Interviewer: This site on RaiA, a ribosome-associated translation inhibitor from Flavobacteriaceae, mixes charged and greasy side chains across its strands and an adjoining loop. How does a nanobody cover the greasy ones without leaving the charges stranded?

The target is: MDVNFNYVHVKASSRLEEMTKDKLNKLKERYDFLVAAEVFFKTENSSSNEKGRICEIKLSLPGPLIFAASNQENFDQAINKCVSEVRSQLQKRKEKMMSHT

The starting nanobody is: EVQLVESGGGVVQPGGSLRLSCAASGFISSDDSMYWYRQAAGIERELIAAIYAGGSTYYVDSVKGRFTISRDNSENTMYLQMNSLRAEDTGLYYCARLSSRGSGSSGGGSGASWGQGTLVTVSS

In silico complex, binder last:
């Protein structure tokens, strides 16, 4: 599936892209109605200094649009949380489509 | 909160062209993703085109090569140029917007903002 990456005050990283693509392609295998994904990596200055690594995922589907965002201590955690959140939304959509067994 | 208003719909013969506009009531960030959906009678609306924050685009196979999505952020407006129109393109065309600021910032289901739609009728 097409995955578009956007970096806001973050140096582009092939490692983050490969990790995210792997997770999203696995979602595509289970949720074959997925059309495309748009991923943002951002930093946010915070007084806490413990967070500020942001991942946002926008998913395009027939019918609805799905969005998740996570602000964590590092991008790996932010990616994992975002993917978990969009997976949950995708499962609810799939169950709605197939709720007859 | 951004309101979207579509315009430019109408009646056109097969093979004809129309240009749809989606005007926003407020600021549209270059980080916003914008979409065109189409709804034929009795069918769930379908995604037909998108322009992503980075400027890359998506088109469903049935409109590739015929439709072109674009945006003018200085005018807070998105466009859909539709060429070589077919009877199957008849429907209500919606624009939609997803903001790239935090979850839950907009109302409704997926957090997208939607317009009211503009009708396109391709009659033979």
């Amino acid at each position: 599936m097409d995955v578009n990456f956007n970096y806001v005050h973050v140096k582009a990283s092939s490692r983050l892209e490969e990790m995210t693509k792997d997770k999203l392609n696995k979602l595509k295998e289970r949720y074959d109605f997925l059309v495309a994904a748009e991923v943002f990596f951002k930093t946010e200055n915070s007084s806490s200094n413990e967070k500020g690594r942001i991942c946002e995922i926008k998913l395009s589907l027939p019918g609805p649009l799905i969005f998740a965002a996570s602000n964590q201590e590092n991008f790996d955690q932010a990616i994992n949380k975002c993917v978990s959140e969009v997976r949950s939304q995708l499962q609810k959509r799939k169950e709605k489509m197939m709720s007859h067994t | 909160e951004v309101q979207l208003v579509e315009s430019g719909g109408g009646v056109v013969q097969p093979g004809g062209s129309l240009r749809l506009s989606c005007a926003a009531s407020g600021f549209i960030s270059s980080d916003d993703s914008m979409y065109w959906y189409r709804q034929a009678a009795g069918i769930e609306r379908e995604l037909i085109a998108a322009i992503y924050a980075g400027g890359s685009t998506y088109y469903v196979d049935s409109v590739k090569g015929r439709f072109t999505i674009s945006r003018d952020n200085s005018e807070n407006t998105m466009y859909l140029q539709m060429n070589s129109l077919r009877a199957e393109d008849t429907g209500l065309y919606y624009c939609a917007r997803l903001s790239s600021r935090g979850s839950g910032s907009s109302g409704g289901g997926s957090g997208a903002s939607w317009g009211q739609g503009t009708l396109v009728t391709v009659s033979s």

Designer: We can compare variants, each with the best design so far, called the parent sequence. Every structure and outcome here reflects a computed view of the interface rather than a laboratory measurement. Numbering is sequential along each chain, not an antibody scheme.

Interviewer: Take S to Y at position 33, in the binder's CDR1. The serine hydrogen-bonds to target E38 and K58. Is predicted binding preserved, improved, or reduced?

Designer: Greatly reduced, with no reliable bound pose. A tyrosine ring probably cannot fit where the small serine reaches both charges.

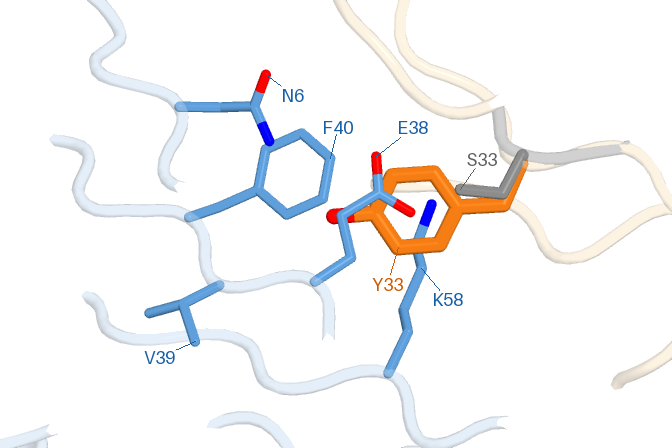
S to Y at position 33, overlaid on the parent pose, with the old side chain gray, the new one orange and target residues, including E38 and K58, blue. Dashes in these pictures mark polar contacts in a single prediction; the text goes by what most predictions agree on, which may be fewer bonds.

Interviewer: In CDR2, Y52 rests against target E38. With Y to N at position 52, is predicted binding stronger or weaker?

Designer: Much weaker, and the binder's placement becomes uncertain. Asparagine likely cannot replace the ring's broad contact.

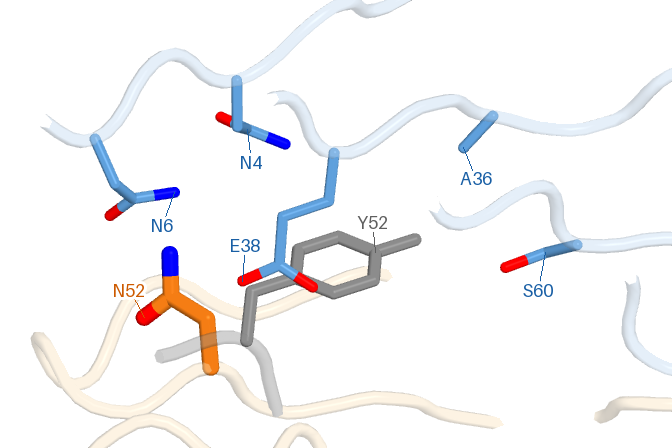
Y to N at position 52, overlaid on the parent pose near target E38 and S60.

Interviewer: Binder A53 touches target F40, and its backbone hydrogen-bonds to E38. Does A to R at position 53 improve predicted binding?

Designer: No, it makes it far worse, and no convincing complex forms. With the backbone so close to the target, arginine may have no room.

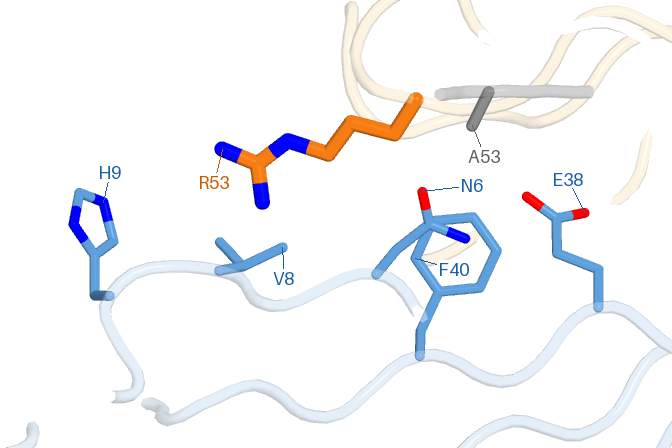
A to R at position 53, near target E38 and F40.

Interviewer: What about S to K at position 33, replacing the serine bonded to target E38 and K58? Does modelled binding hold, rise, or fall?

Designer: It falls sharply, without a dependable pose. Lysine could in principle pair with E38, but it is probably too long, and K58 may repel it.

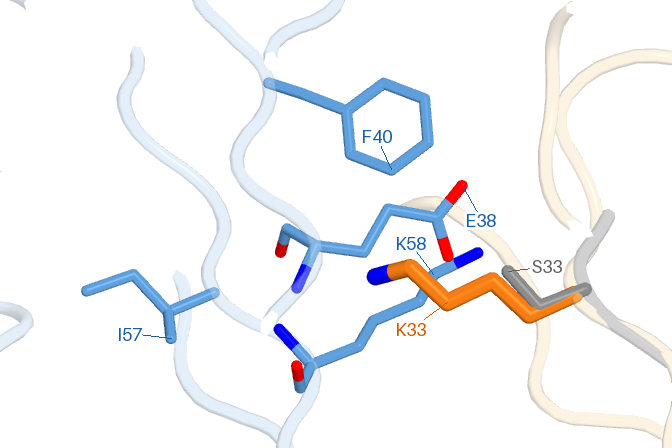
S to K at position 33, overlaid on the parent pose near target E38 and K58.

Interviewer: In CDR3, L98 lies against target K58, L65 and F67, with a backbone hydrogen bond to K58. Is binding expected to be stronger or weaker with L to P at position 98?

Designer: Far weaker, with no settled pose. Proline restricts the backbone and lacks an amide hydrogen, so it may disrupt both bonding and packing.

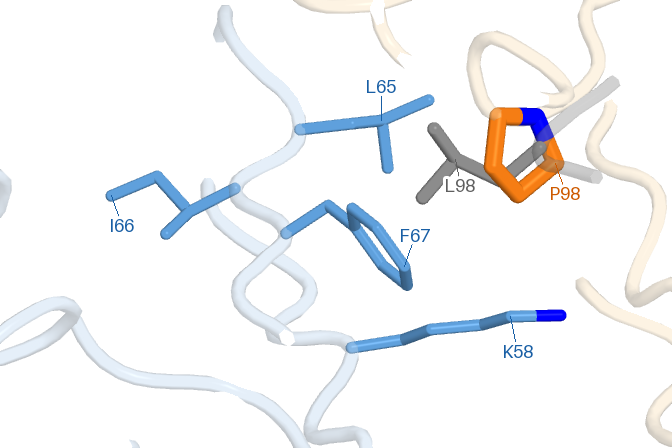
L to P at position 98, overlaid on the parent pose near target K58, L65 and F67.

Interviewer: In CDR1, D31 contacts target F40 and bonds to K58 through its backbone. Does D to L at position 31 improve predicted binding?

Designer: Yes, and this design becomes the parent sequence. Leucine keeps both contacts and also reaches target V8, while binder S100 gains a hydrogen bond to target E56. The nonpolar V8 and F40 probably suit a hydrocarbon better than a carboxylate.

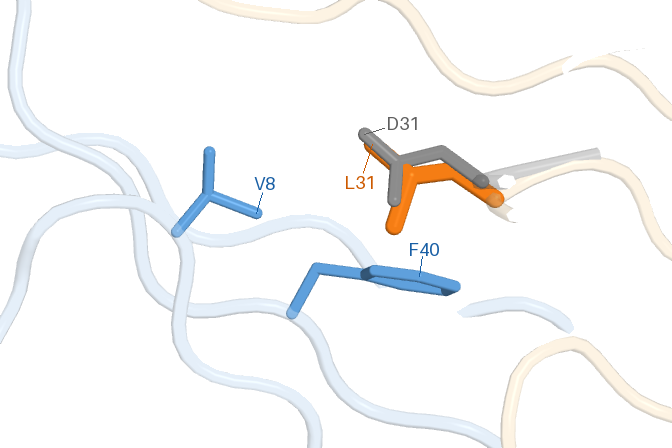
D to L at position 31, beside target V8 and F40.

Interviewer: Now pair S to R at position 33 with S to T at position 106. S33 bonds to target E38 and K58 and leans on K58, while S106 in CDR3 has no lasting contact. Is predicted binding preserved, improved, or reduced?

Designer: Heavily reduced, and the pose is unresolved. The mutations aren't separated, but crowding by arginine would fit the tyrosine and lysine results.

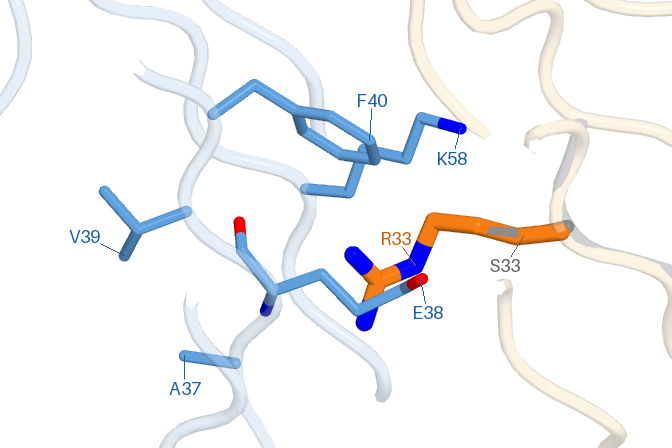
S to R at position 33, overlaid on the parent pose near target E38, F40 and K58.

Interviewer: Consider Y to I at position 35 with R to K at position 101. Y35 in CDR1 sits on target L65, and R101 in CDR3 grazes target K42 and E56. Stronger or weaker in the prediction?

Designer: Much weaker, with no trustworthy placement. Losing the ring over L65 seems the likelier cause, though either mutation could contribute.

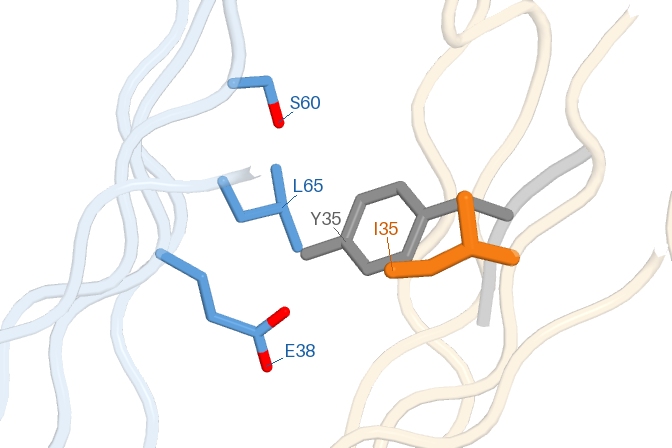
Y to I at position 35, near target S60 and L65.

Interviewer: In this parent sequence, Y52 contacts target E38 and also hydrogen-bonds to S60. Does Y to T at position 52 improve modelled binding?

Designer: No, it is far worse, and no clear pose emerges. Like asparagine, threonine is probably too short to span E38 and S60.

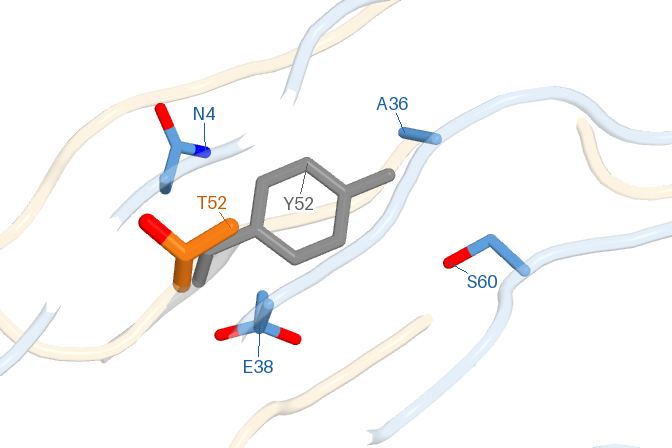
Y to T at position 52, near target E38 and S60.

Interviewer: R to F at position 101 replaces the arginine that skims target K42 and E56. Is predicted binding preserved, improved, or reduced?

Designer: Improved, so F101 joins L31 in the parent sequence. It packs against target E56 and makes a backbone hydrogen bond to it, although binder S100 loses contact with target F40. A rigid, neutral ring may settle beside K42 more readily than a flexible positive chain.

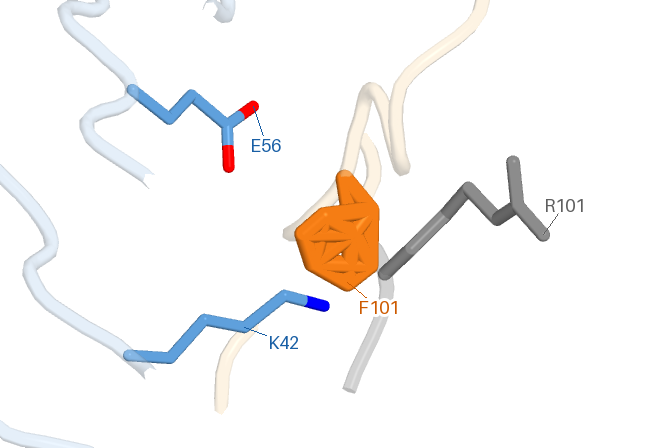
R to F at position 101, beside target K42 and E56.

Interviewer: Next come G to N at position 54, in CDR2, and G to N at position 102, in CDR3. The glycines only brush target N6 and E56, respectively. Is predicted binding stronger or weaker?

Designer: Much stronger, and both mutations enter the parent sequence. N54 lies against target N4, N102 has no consistent contact, and binder F101 now reaches target I54. Replacing glycines may steady the loops, but neither mutation can be credited alone.

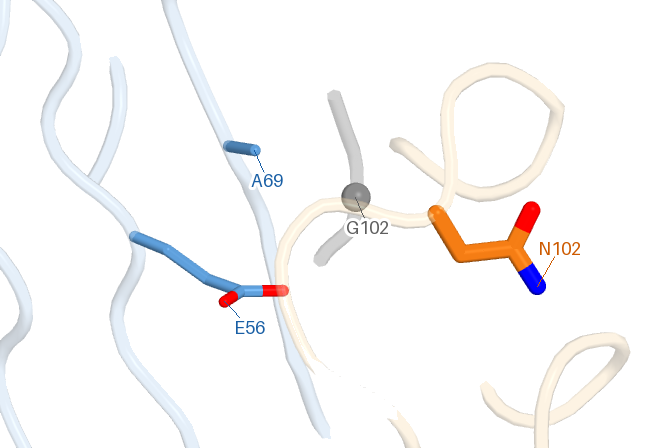
G to N at position 102, with target E56 and A69.

Interviewer: At the base of CDR3, A96 makes marginal contact with target L65. Does A to W at position 96 improve predicted binding?

Designer: No, it makes it much worse, leaving no credible pose. Binder Y35, Y37, L98 and W114 already surround that leucine, so tryptophan probably overfills the space.

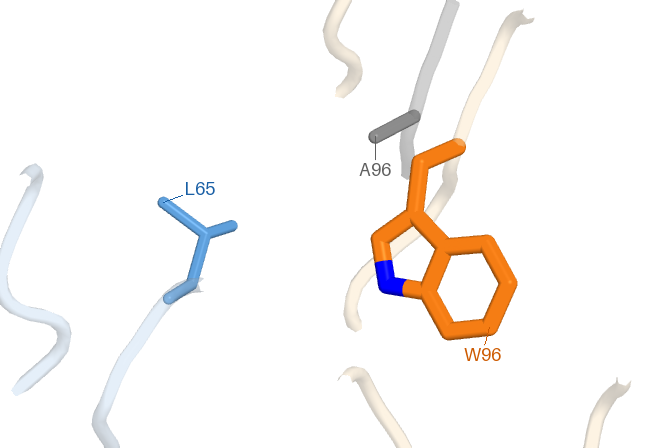
A to W at position 96, beside target L65.

Interviewer: N to L at position 54 changes the residue resting on target N4. Does computed binding hold, rise, or fall?

Designer: It falls a long way. Leucine contacts target N6 instead, and binder L31 loses target V8, although binder G107 gains a backbone bond with target A69. The target's two asparagines may prefer a polar neighbor to a greasy one.

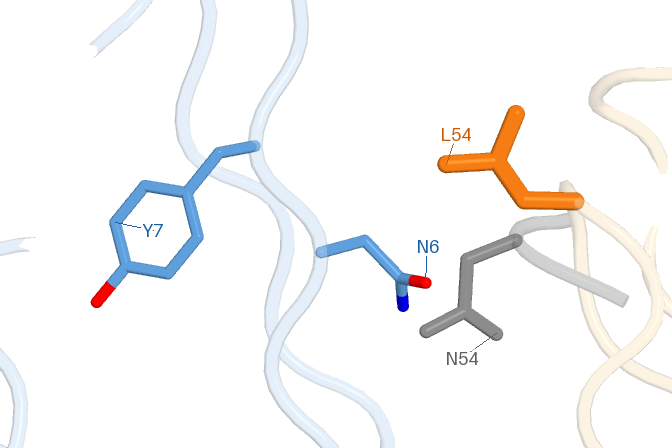
N to L at position 54, near target N6 and Y7, with the parent binder overlaid on the new pose.

Interviewer: In CDR3, G108 scarcely meets target F67. With G to W at position 108, is expected binding stronger or weaker?

Designer: Far weaker. Tryptophan reaches target Q89, and binder F101 trades packing on target K42 for a backbone bond to it and contact with F67. Binder S100 also bonds to target E56. However, framework R45 loses its backbone bond with target G63, and framework L47 leaves target S60. The CDR3 gains may come at the cost of the framework's fit.

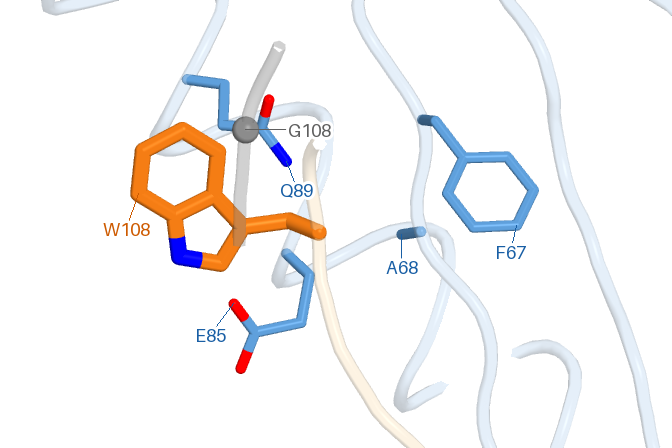
G to W at position 108, near target F67 and Q89.

Interviewer: Take L to Y at position 98 with S to V at position 105. L98 touches target K58, L65 and F67, while S105 in CDR3 has no stable partner. Does the pair improve predicted binding?

Designer: No, it is far worse, and the pose shifts. Y98 keeps K58 and L65 but loses F67, and V105 finds no partner. New contacts form with target P62 and F40, but binder L31 and S33 lose hydrogen bonds to target K58, as binder Y37 does to target L61. The larger ring may displace the binder, though its effect isn't isolated.

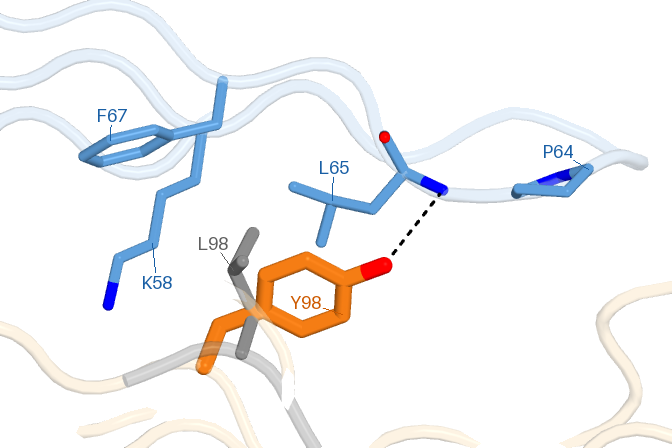
L to Y at position 98, near target K58, L65 and F67.

Interviewer: In CDR1, D32 only lightly contacts target K58. Is predicted binding preserved, improved, or reduced following D to N at position 32?

Designer: Greatly reduced, with no well-defined pose. That faint contact doesn't explain it. The negative charge might attract K58 or help shape the loop.

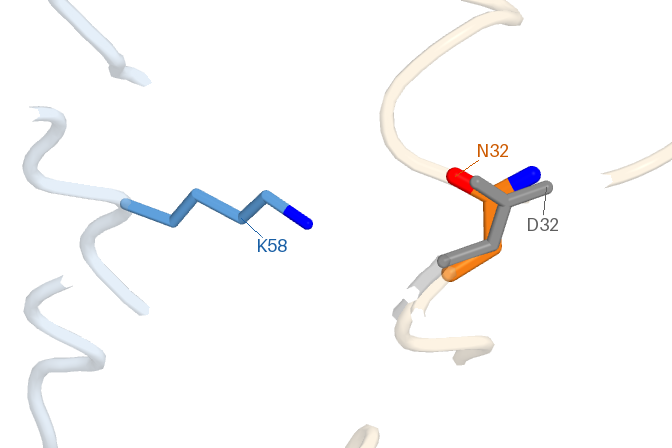
D to N at position 32, overlaid on the parent pose near target K58.

Interviewer: Which design ranks best overall?

Designer: The one carrying L31, N54, F101 and N102. It is predicted to bind far better than the start, with a confidently modelled interface.

Its sequence is: EVQLVESGGGVVQPGGSLRLSCAASGFISSLDSMYWYRQAAGIERELIAAIYANGSTYYVDSVKGRFTISRDNSENTMYLQMNSLRAEDTGLYYCARLSSFNSGSSGGGSGASWGQGTLVTVSS

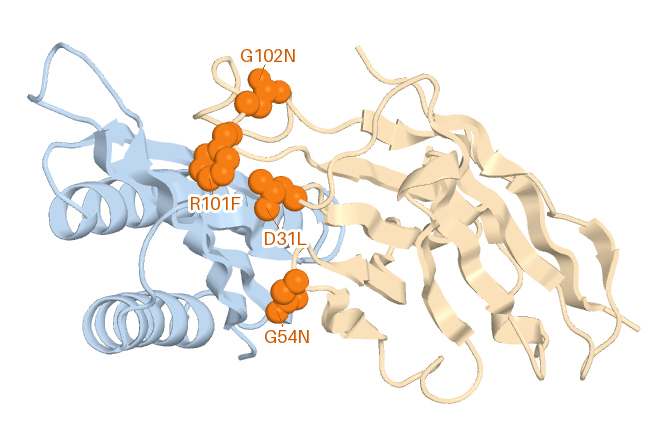
The whole final complex, with the target pale blue, the binder pale orange and side chains that differ from the start as orange spheres.

Interviewer: So what does this target want from a binder?

Designer: The predictions favor a polar center with nonpolar packing around it. Target E38 and K58 take hydrogen bonds from a small serine at binder position 33 and from the backbone at 31, 53 and 98. Nearby, the favored binder residues are aspartate at 32, tyrosine at 52, a compact alanine at 53, and asparagine over leucine at 54.

Around that center, binder L31 covers target V8 and F40, while binder F101 spreads over target F40, K42, I54 and E56. Binder Y35, Y37, L98 and W114 enclose target L65. Framework Y37 and R45 bond to that target loop's backbone, and framework E44 forms a salt bridge with target R93.

The predictions argue against bulk at binder positions 33, 53, 96 and 108, short replacements for the ring at 52, neutralizing 32, and proline or possibly tyrosine at 98. They also disfavor extra contacts that cost the framework its hydrogen bonds to the target loop.